Biochemist: The target is an M67 family peptidase from a Nitrososphaeria archaeon: MIRIPRRLLDEMLNHLIRAYPEEGCGLLVGRVVDGVRVVERVVPMRNAFNGTRRTRYSIDPLEYMAVEREEAQRGRIVIGVFHSHPDYPAIPSAYDLEHAFPGFTYVIASVSGNEVRGIAAWRLDGVLRRFEQEPMEIVEEGTGLSSRS

The starting design is a 92-residue minibinder: MSDAEEALRAAEEYLEELARQFDKIPDDDEAGAEEQKMQFALGFWLLLRDKGDPEKARRRFEELVPDGNSLLNRYARAAMREVLDELRRRNQ

Structure prediction before any mutation:
Amino acid sequence: MIRIPRRLLDEMLNHLIRAYPEEGCGLLVGRVVDGVRVVERVVPMRNAFNGTRRTRYSIDPLEYMAVEREEAQRGRIVIGVFHSHPDYPAIPSAYDLEHAFPGFTYVIASVSGNEVRGIAAWRLDGVLRRFEQEPMEIVEEGTGLSSRS
Amino acid sequence: MSDAEEALRAAEEYLEELARQFDKIPDDDEAGAEEQKMQFALGFWLLLRDKGDPEKARRRFEELVPDGNSLLNRYARAAMREVLDELRRRNQ
């Protein structure tokens, strides 16, 4: 299960909408608490894909490394990646499958213009080499003692 | 299996899959090879982070991505070097 506060979900989706008609992407940062992946920060990233970015994305590994090291100083880890499918369903593509890291949750949003048509979380089953949909829980703002990001 | 052992296994599986996919890239597809180089850099960083020792990580990377005659071998080595160089710069 992945759990994301509404405010962070909105931050993620706004970044993906702004990237349209290209695939937007970024990192989901937080921690694992009792087997639940808890998102505590959304880190927008530039799409570094060398080719058409309408149907593919890439994250620069040195930029990834920088984020991971900085967040580790605050006790957080990268728990996943988010990206958009411009005008396509929120379902992993064959390319997504071939390039997936088994340790991450992949949140995919279907974006058309300024609308989000769908959103789903996925994890790679390394043995079967297929994505399995992961339950996603949205936590409404103001339910905790601290809402600082 | 511990969280650290699970993360290490995931990094190793990722690198093995990248190596297999690279063998499918045509020799004259430089853009495809360059994209895979970026993914090898990510895979090596994750391996290094979980091994905690650059020399151990390098040796394991070379086991998972065998020395061949290939563009794969040059790009994979360049990717590893880029990560090690960046780590050195940030530790200064």
């Amino acid at each position: 299960m992945i759990r994301i506060p509404r405010r962070l979900l909105d931050e993620m989706l706004n970044h993906l909408i702004r990237a349209y008609p290209e695939e937007g992407c970024g990192l989901l940062v937080g921690r694992v608490v009792d087997g639940v992946r808890v998102v505590e920060r959304v880190v927008p990233m530039r799409n570094a894909f060398n080719g058409t970015r309408r149907t593919r994305y890439s994250i620069d590994p040195l930029e990834y490394m920088a984020v991971e090291r900085e967040e580790a100083q605050r006790g957080r880890i990268v728990i996943g990646v988010f990206h958009s499918h411009p005008d396509y369903p929120a379902i992993p593509s064959a390319y997504d499958l071939e390039h997936a890291f088994p340790g991450f949750t992949y949140v995919i949003a279907s974006v058309s213009g300024n609308e989000v048509r769908g959103i789903a979380a996925w994890r790679l089953d390394g043995v079967l080499r297929r994505f399995e949909q992961e339950p996603m829980e949205i936590v409404e703002e103001g339910t905790g003692l601290s809402s600082r990001s | 299996m511990s969280d650290a052992e699970e993360a290490l296994r995931a990094a190793e599986e990722y690198l093995e899959e990248l190596a297999r996919q690279f063998d499918k890239i045509p020799d004259d597809d430089e853009a495809g090879a360059e994209e895979q180089k970026m993914q090898f850099a990510l895979g090596f960083w994750l391996l290094l982070r979980d091994k905690g020792d650059p020399e151990k990580a390098r040796r394991r990377f070379e086991e998972l991505v065998p020395d061949g005659n290939s563009l794969l071998n040059r790009y994979a080595r360049a990717a590893m070097r880029e990560v090690l160089d960046e780590l050195r710069r940030r530790n200064q």

Where do they meet?

Structural biologist: All structures and effects here come from comparing computed models, not from measurement. The binder's helix 1 lies along the target's Glu98, Ala100, Phe101 and Arg129. Helix 2 runs from the target's Phe49 and Ser58 across a helix bearing Pro61, Tyr64, Met65, Glu68 and Arg69, which helix 4 also touches.

Biochemist: Each step edits the parent, the best binder so far. Classify glutamine 21 to leucine, glutamine 36 to arginine and leucine 87 to phenylalanine: enhancing, neutral or detrimental?

Structural biologist: Strongly detrimental in the prediction, with no reliable placement on the target. Gln21 hydrogen-bonds to the target's Glu98 backbone, which leucine's side chain cannot do. The other two positions only graze the target, but any of the three edits could be responsible.

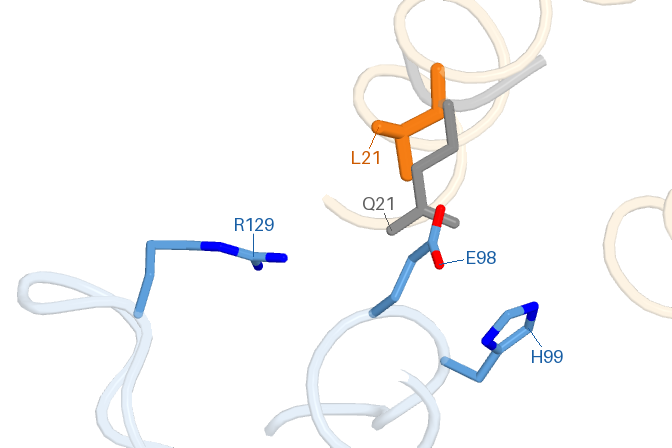
Glutamine 21 to leucine near Glu98, His99 and Arg129, with the old side chain gray, the new one orange and target residues blue. In every panel, a dashed line is a polar contact in that particular model; the text goes by what most predictions agree on, which may be fewer bonds.

Biochemist: Are alanine 31 to glutamate and leucine 46 to valine likely to gain or lose affinity?

Structural biologist: A large loss is predicted, and the docking becomes uncertain. Ala31 hardly reaches the target's Asn50, while Leu46 nestles against its Tyr64 and Phe101. Valine may be too short to span those rings, though glutamate could also contribute.

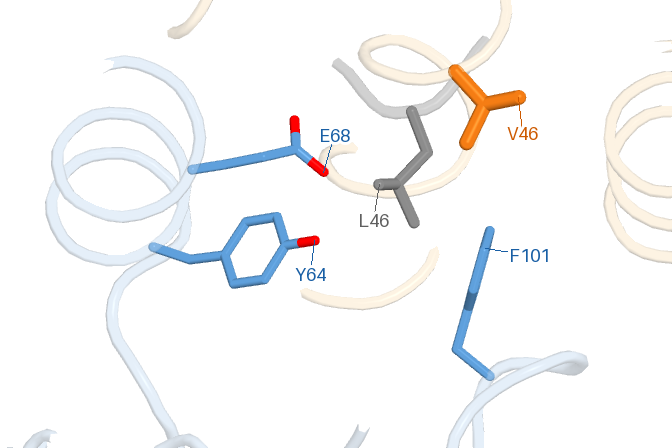
Leucine 46 to valine, with the target's Tyr64, Glu68 and Phe101.

Biochemist: How's binding affected by leucine 8 to isoleucine and arginine 90 to methionine?

Structural biologist: Very positively, the models say, making this the new parent. Position 8 has no lasting target contact either way. Arg90 touches the target's Ala66, whereas Met90 rests against its Met65 and Arg69, and the binder's Val83 now reaches Met65 too. An uncharged chain plausibly suits that surface, but the two edits share the credit.

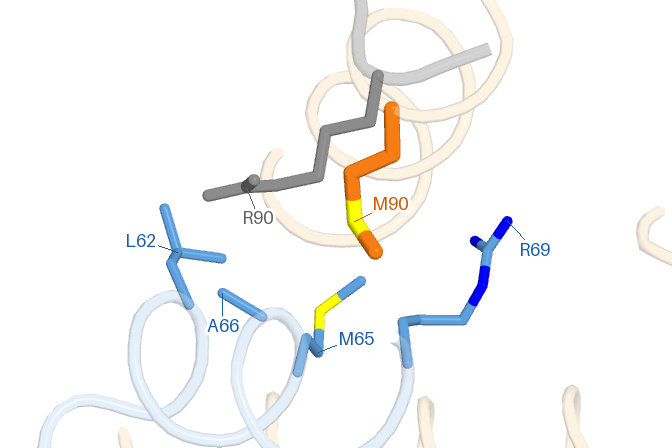
Arginine 90 to methionine, with the target's Leu62, Met65, Ala66 and Arg69.

Biochemist: Is binding lower or higher after glutamate 17 to tryptophan and glutamate 35 to leucine?

Structural biologist: Predicted to be much lower, with no dependable complex. Glu17 forms a salt bridge with the target's Arg129, and Glu35 hydrogen-bonds to its Ser58 and Asn50 backbone. Neither hydrophobic replacement can reproduce those bonds.

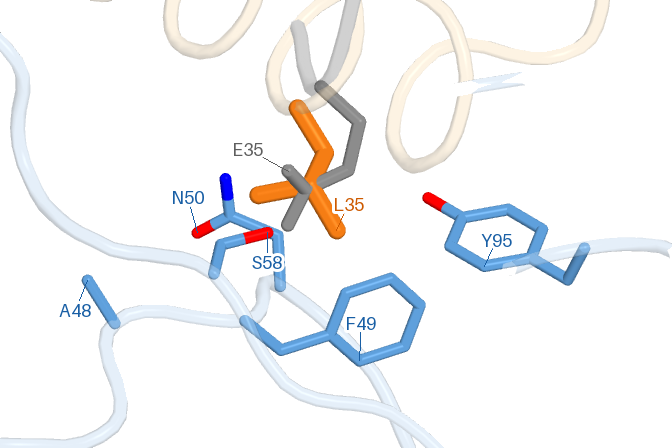
Glutamate 35 to leucine, overlaid on the parent's pose, near the target's Phe49, Asn50 and Ser58.

Biochemist: Compare the parent with glutamate 17 to aspartate plus tryptophan 45 to glutamine: which binds more tightly?

Structural biologist: The parent, by a wide predicted margin; the variant cannot be placed with confidence. Aspartate keeps the charge but may fall short of the target's Arg129. Trp45 covers the target's Tyr64, Met65 and Arg69 and hydrogen-bonds to Glu68, and glutamine offers far less surface.

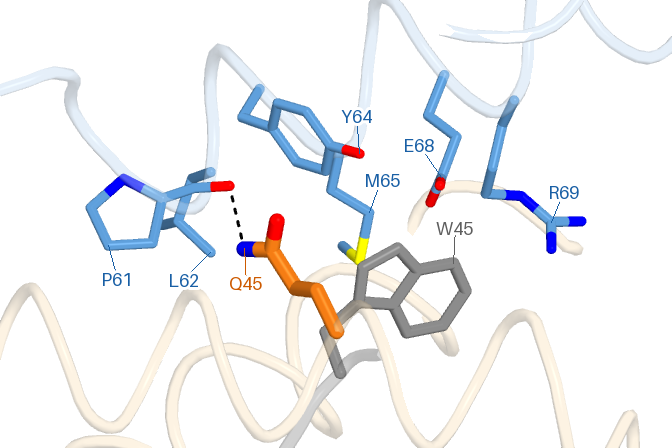
Tryptophan 45 to glutamine, with the target's Tyr64, Met65, Glu68 and Arg69.

Biochemist: How would you classify methionine 38 to arginine, alanine 41 to glutamate and leucine 87 to asparagine?

Structural biologist: As highly detrimental in the models, which find no convincing arrangement. Met38 and Ala41 both lean on the target's Pro61, and Leu87 skims its Met65 and Arg69. Three nonpolar side chains turn polar or charged together, so the cause is unresolved.

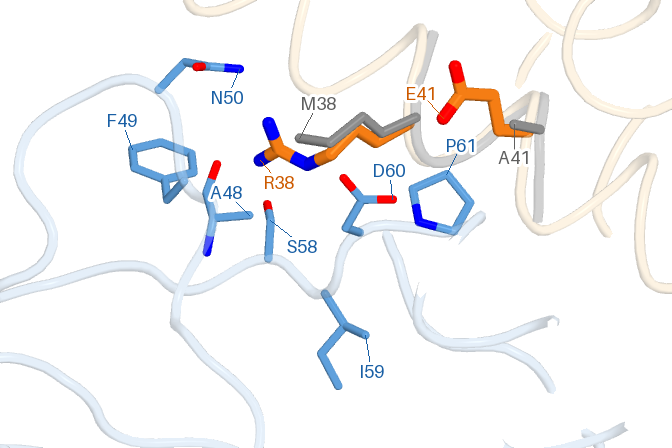
Methionine 38 to arginine and alanine 41 to glutamate, overlaid on the parent's pose, near the target's Ser58, Asp60 and Pro61.

Biochemist: Should alanine 11 to asparagine gain or lose affinity?

Structural biologist: It is expected to lose a great deal, and its position on the target becomes unclear. Ala11 only brushes the target's Phe101, so contacts explain little. Asparagine might crowd that ring or unsettle helix 1, since it favors helices less than alanine does.

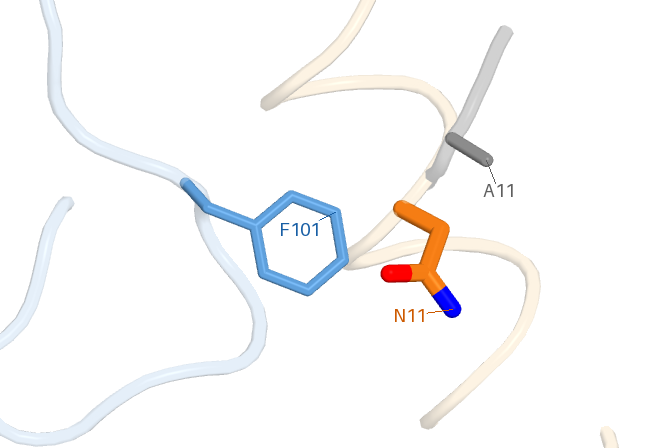
Alanine 11 to asparagine, overlaid on the parent's pose, beside the target's Phe101.

Biochemist: What happens to binding with glutamate 35 to phenylalanine, glutamine 36 to histidine and glutamine 39 to threonine?

Structural biologist: It suffers badly in the prediction, leaving no trustworthy pose. In this parent both glutamines only graze the target, around His99. Phenylalanine cannot make Glu35's hydrogen bonds, which is a plausible cause, though not an isolated one.

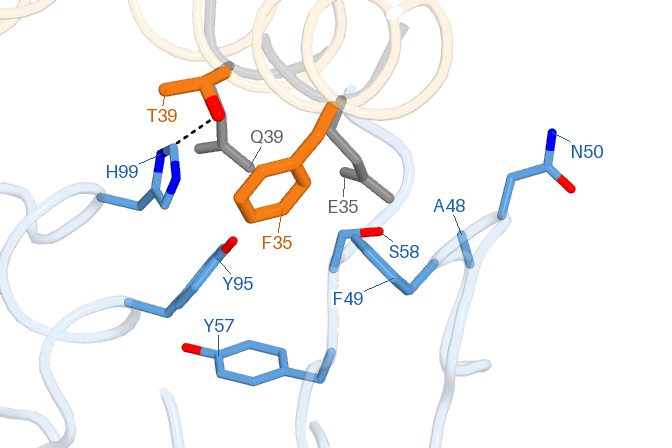
Glutamate 35 to phenylalanine and glutamine 39 to threonine, with the target's Phe49, Asn50, Ser58 and His99.

Biochemist: Is binding lower or higher after glutamate 35 to asparagine alone?

Structural biologist: Higher, as modelled, and this becomes the parent. Asn35 gives up the bond to the target's Ser58 but keeps the Phe49 contact and hydrogen-bonds to both the backbone and side chain of Asn50. The binder's Met38 now touches Ser58. A short amide, able to donate and accept hydrogen bonds, seems to fit this loop better.

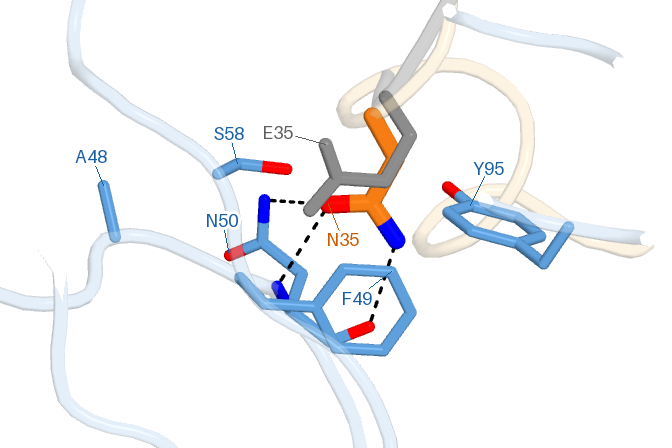
Glutamate 35 to asparagine, with the target's Phe49, Asn50 and Ser58.

Biochemist: Which binds more tightly, that parent or a variant with glutamate 34 to isoleucine and methionine 38 to tyrosine?

Structural biologist: The parent is predicted to, by far. Glu34 scarcely meets the target's Asn50, but Met38 fits against its Ala48, Ser58 and Pro61. The binder shifts, and neither new residue holds a target contact. A rigid ring may not fit where flexible methionine does.

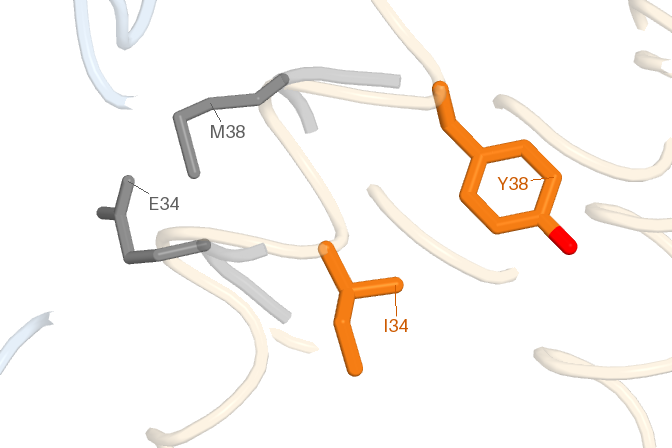
Methionine 38 to tyrosine and glutamate 34 to isoleucine, with the parent overlaid on the variant's pose and no target residue close enough to draw.

Biochemist: Is reverting methionine 90 to arginine enhancing, neutral or detrimental?

Structural biologist: Computationally neutral, so Met90 stays. Arginine exchanges the target's Met65 for Ala66 and still touches Arg69, while the binder's Lys24 loses a salt bridge to the target's Glu98. Methionine is evidently dispensable in this parent, which cautions against giving it sole credit for the earlier gain.

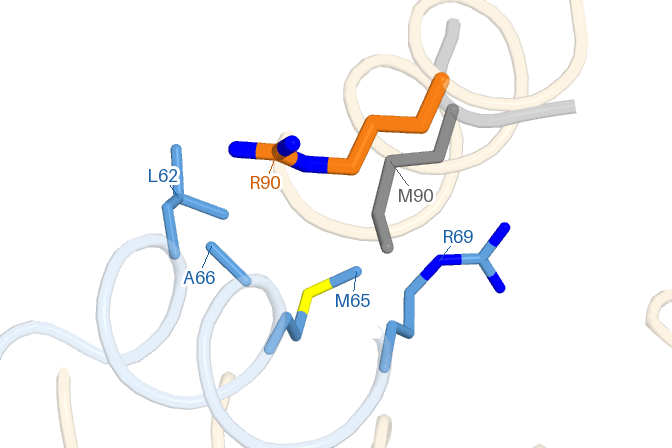
Methionine 90 to arginine, with the target's Met65, Ala66 and Arg69.

Biochemist: Do glutamine 36 to tyrosine, methionine 38 to leucine and glutamate 86 to valine gain or lose affinity?

Structural biologist: They probably lose heavily, going by the models. Tyr36 retains the hydrogen bond Gln36 now makes to the target's His99, and Val86 keeps the contacts with its Leu62 and Met65. However, Leu38 misses Ser58, and the binder loses Lys24's salt bridge and Asn35's bond to the Asn50 side chain. A looser hold on that loop may contribute.

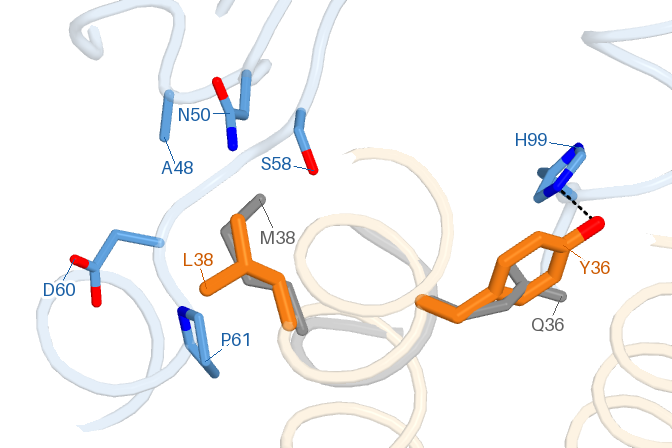
Methionine 38 to leucine and glutamine 36 to tyrosine, with the target's Ala48, Ser58, Pro61 and His99.

Biochemist: How's binding affected by alanine 31 to glutamate, asparagine 35 to glutamate and methionine 90 to arginine?

Structural biologist: Very negatively, in the prediction. Ala31 sits against the target's Asn50, which Glu31 hardly touches. Glu35 regains the target's Ser58 but forfeits both bonds to Asn50, and Arg90 contacts only Ala66. Since arginine alone is neutral, the two glutamates are the likelier cause.

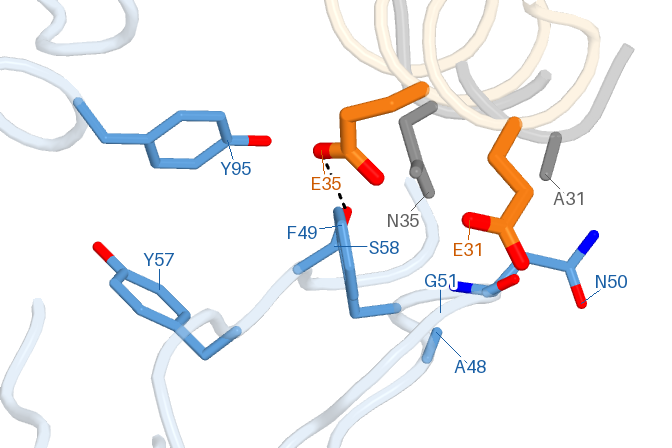
Asparagine 35 to glutamate and alanine 31 to glutamate, with the target's Phe49, Asn50, Gly51 and Ser58.

Biochemist: Is binding lower or higher with alanine 41 to leucine?

Structural biologist: Much lower, as computed. Leucine keeps the target's Pro61 and adds Met65, and the binder's Glu86 gains a salt bridge to Arg69. Yet the binder's Met38, Val83 and Glu86 lose the target's Ser58, Met65 and Leu62, respectively. The extra bulk seems to prop the surfaces apart.

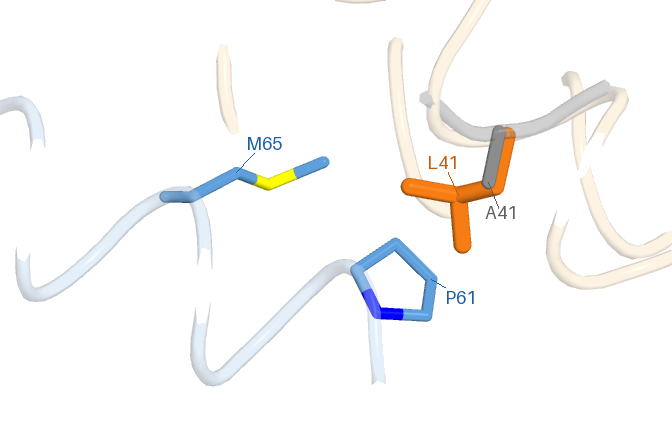
Alanine 41 to leucine, with the target's Pro61 and Met65.

Biochemist: Set arginine 20 to glutamine, alanine 31 to leucine and glutamine 36 to serine against the parent. Which binds more tightly?

Structural biologist: The predictions strongly favor the parent and leave the variant's placement in doubt. Arg20 has no persistent target contact. Leucine may crowd the target's Asn50, and serine may be too short to reach its His99, but the effects can't be separated.

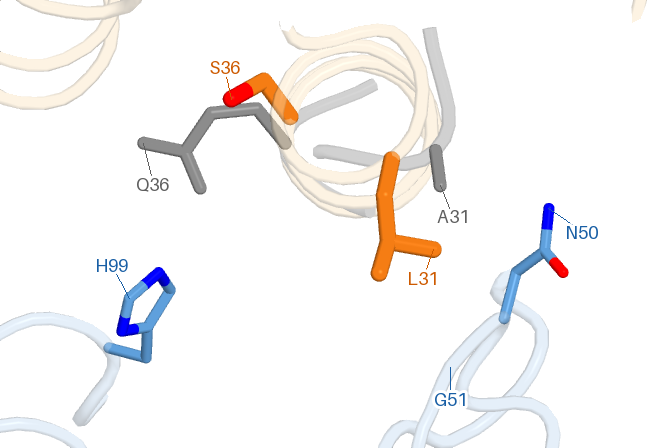
Alanine 31 to leucine and glutamine 36 to serine, with the target's Asn50, Gly51 and His99.

Biochemist: Classify methionine 38 to arginine on its own.

Structural biologist: Neutral in the models, so the parent stands. Arginine keeps the target's Pro61, drops Ser58 and hydrogen-bonds to the Ala48 backbone, perhaps offsetting one bond the binder's Asn35 loses to Asn50. That shifts suspicion for the earlier triple edit toward Glu41 or Asn87, although the parent differs.

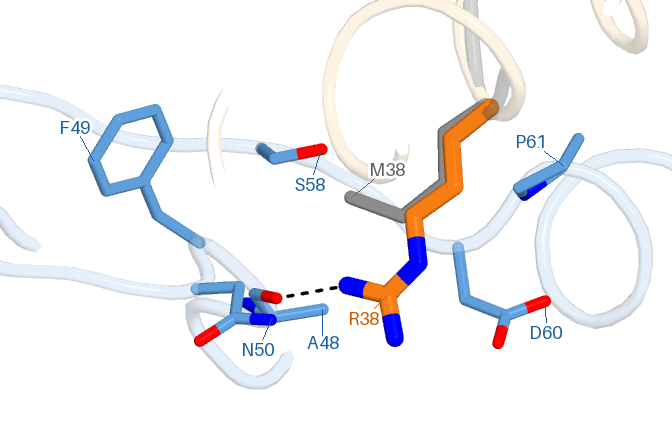
Methionine 38 to arginine, with the target's Ala48, Asn50, Ser58 and Pro61.

Biochemist: Is tryptophan 45 to arginine likely to gain or lose affinity?

Structural biologist: Likely neither; predicted affinity holds, and the edit isn't kept. Arginine loses the target's Tyr64 but retains Met65 and turns the Glu68 hydrogen bond into a salt bridge. Its long chain and charge may compensate for the missing ring.

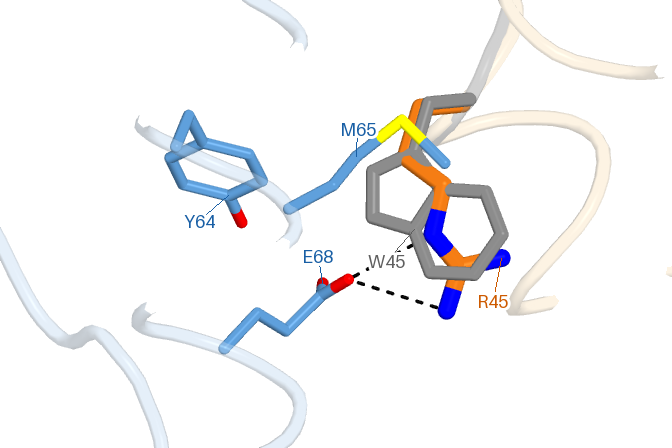
Tryptophan 45 to arginine, with the target's Tyr64, Met65 and Glu68.

Biochemist: How's binding affected by tyrosine 14 to phenylalanine, tryptophan 45 to tyrosine and glutamate 82 to leucine?

Structural biologist: Positively, by prediction, and all three carry forward. Phe14 keeps the target's Ala100 and Phe101 and adds His99. Tyr45 preserves the Tyr64 and Met65 contacts and the Glu68 hydrogen bond. Leu82 settles against the target's Leu62, which glutamate only skimmed, and the binder's Gln39 gains a bond to Ser58. Better nonpolar fit may explain the gain, but no edit is isolated.

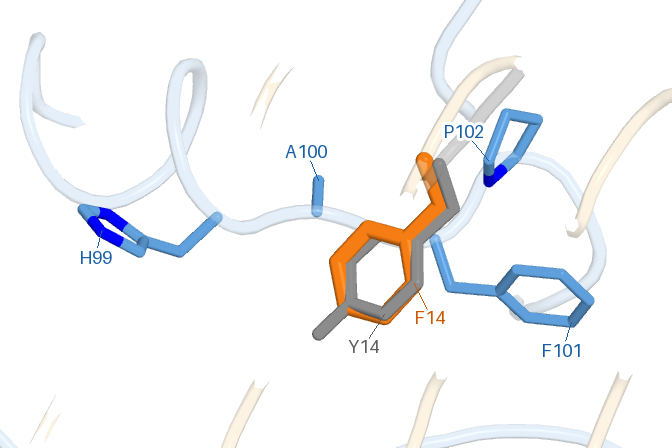
Tyrosine 14 to phenylalanine, with the target's His99, Ala100, Phe101 and Pro102.

Biochemist: Which design comes out best overall?

Structural biologist: That one, with a confidently modelled interface and far better predicted binding than the start. It carries Ile8, Phe14, Asn35, Tyr45, Leu82 and Met90: MSDAEEAIRAAEEFLEELARQFDKIPDDDEAGAENQKMQFALGFYLLLRDKGDPEKARRRFEELVPDGNSLLNRYARAAMRLVLDELRRMNQ

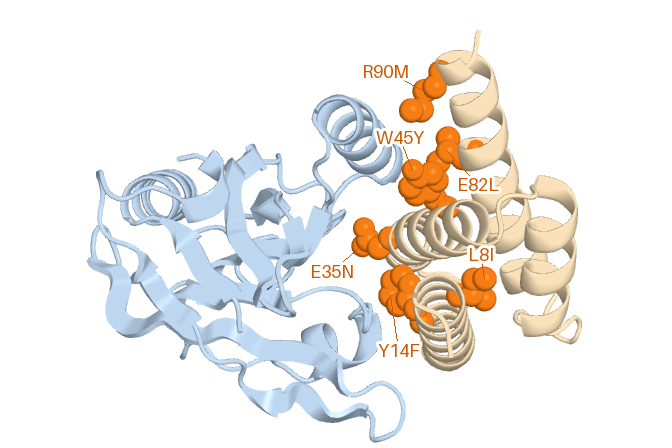
The final complex, with the target pale blue, the binder pale orange and side chains that differ from the start as orange spheres.

Biochemist: So what does this target want from a binder?

Structural biologist: The predictions favor nonpolar cover for its Phe101 and Tyr64, from binder residues Phe14, Leu42 and Leu46, and for its Leu62 and Met65, from helix 4 residues such as Leu82 and Val83. Position 45 suits a large side chain that can bond to the target's Glu68, and 38 a long, flexible one beside Pro61. Position 90 accepts methionine or arginine.

Among polar contacts, the clearest preference is asparagine at 35, facing the target's Asn50. The binder's Glu17 and Arg49 also pair with the target's Arg129 and Glu68, though neither is tested alone.

The predictions argue against enlarging the binder's alanines at 11 and 41. With less certainty, because those edits come in combinations, they also disfavor bulk at 31, hydrophobic residues at 35 and a shorter side chain at 46.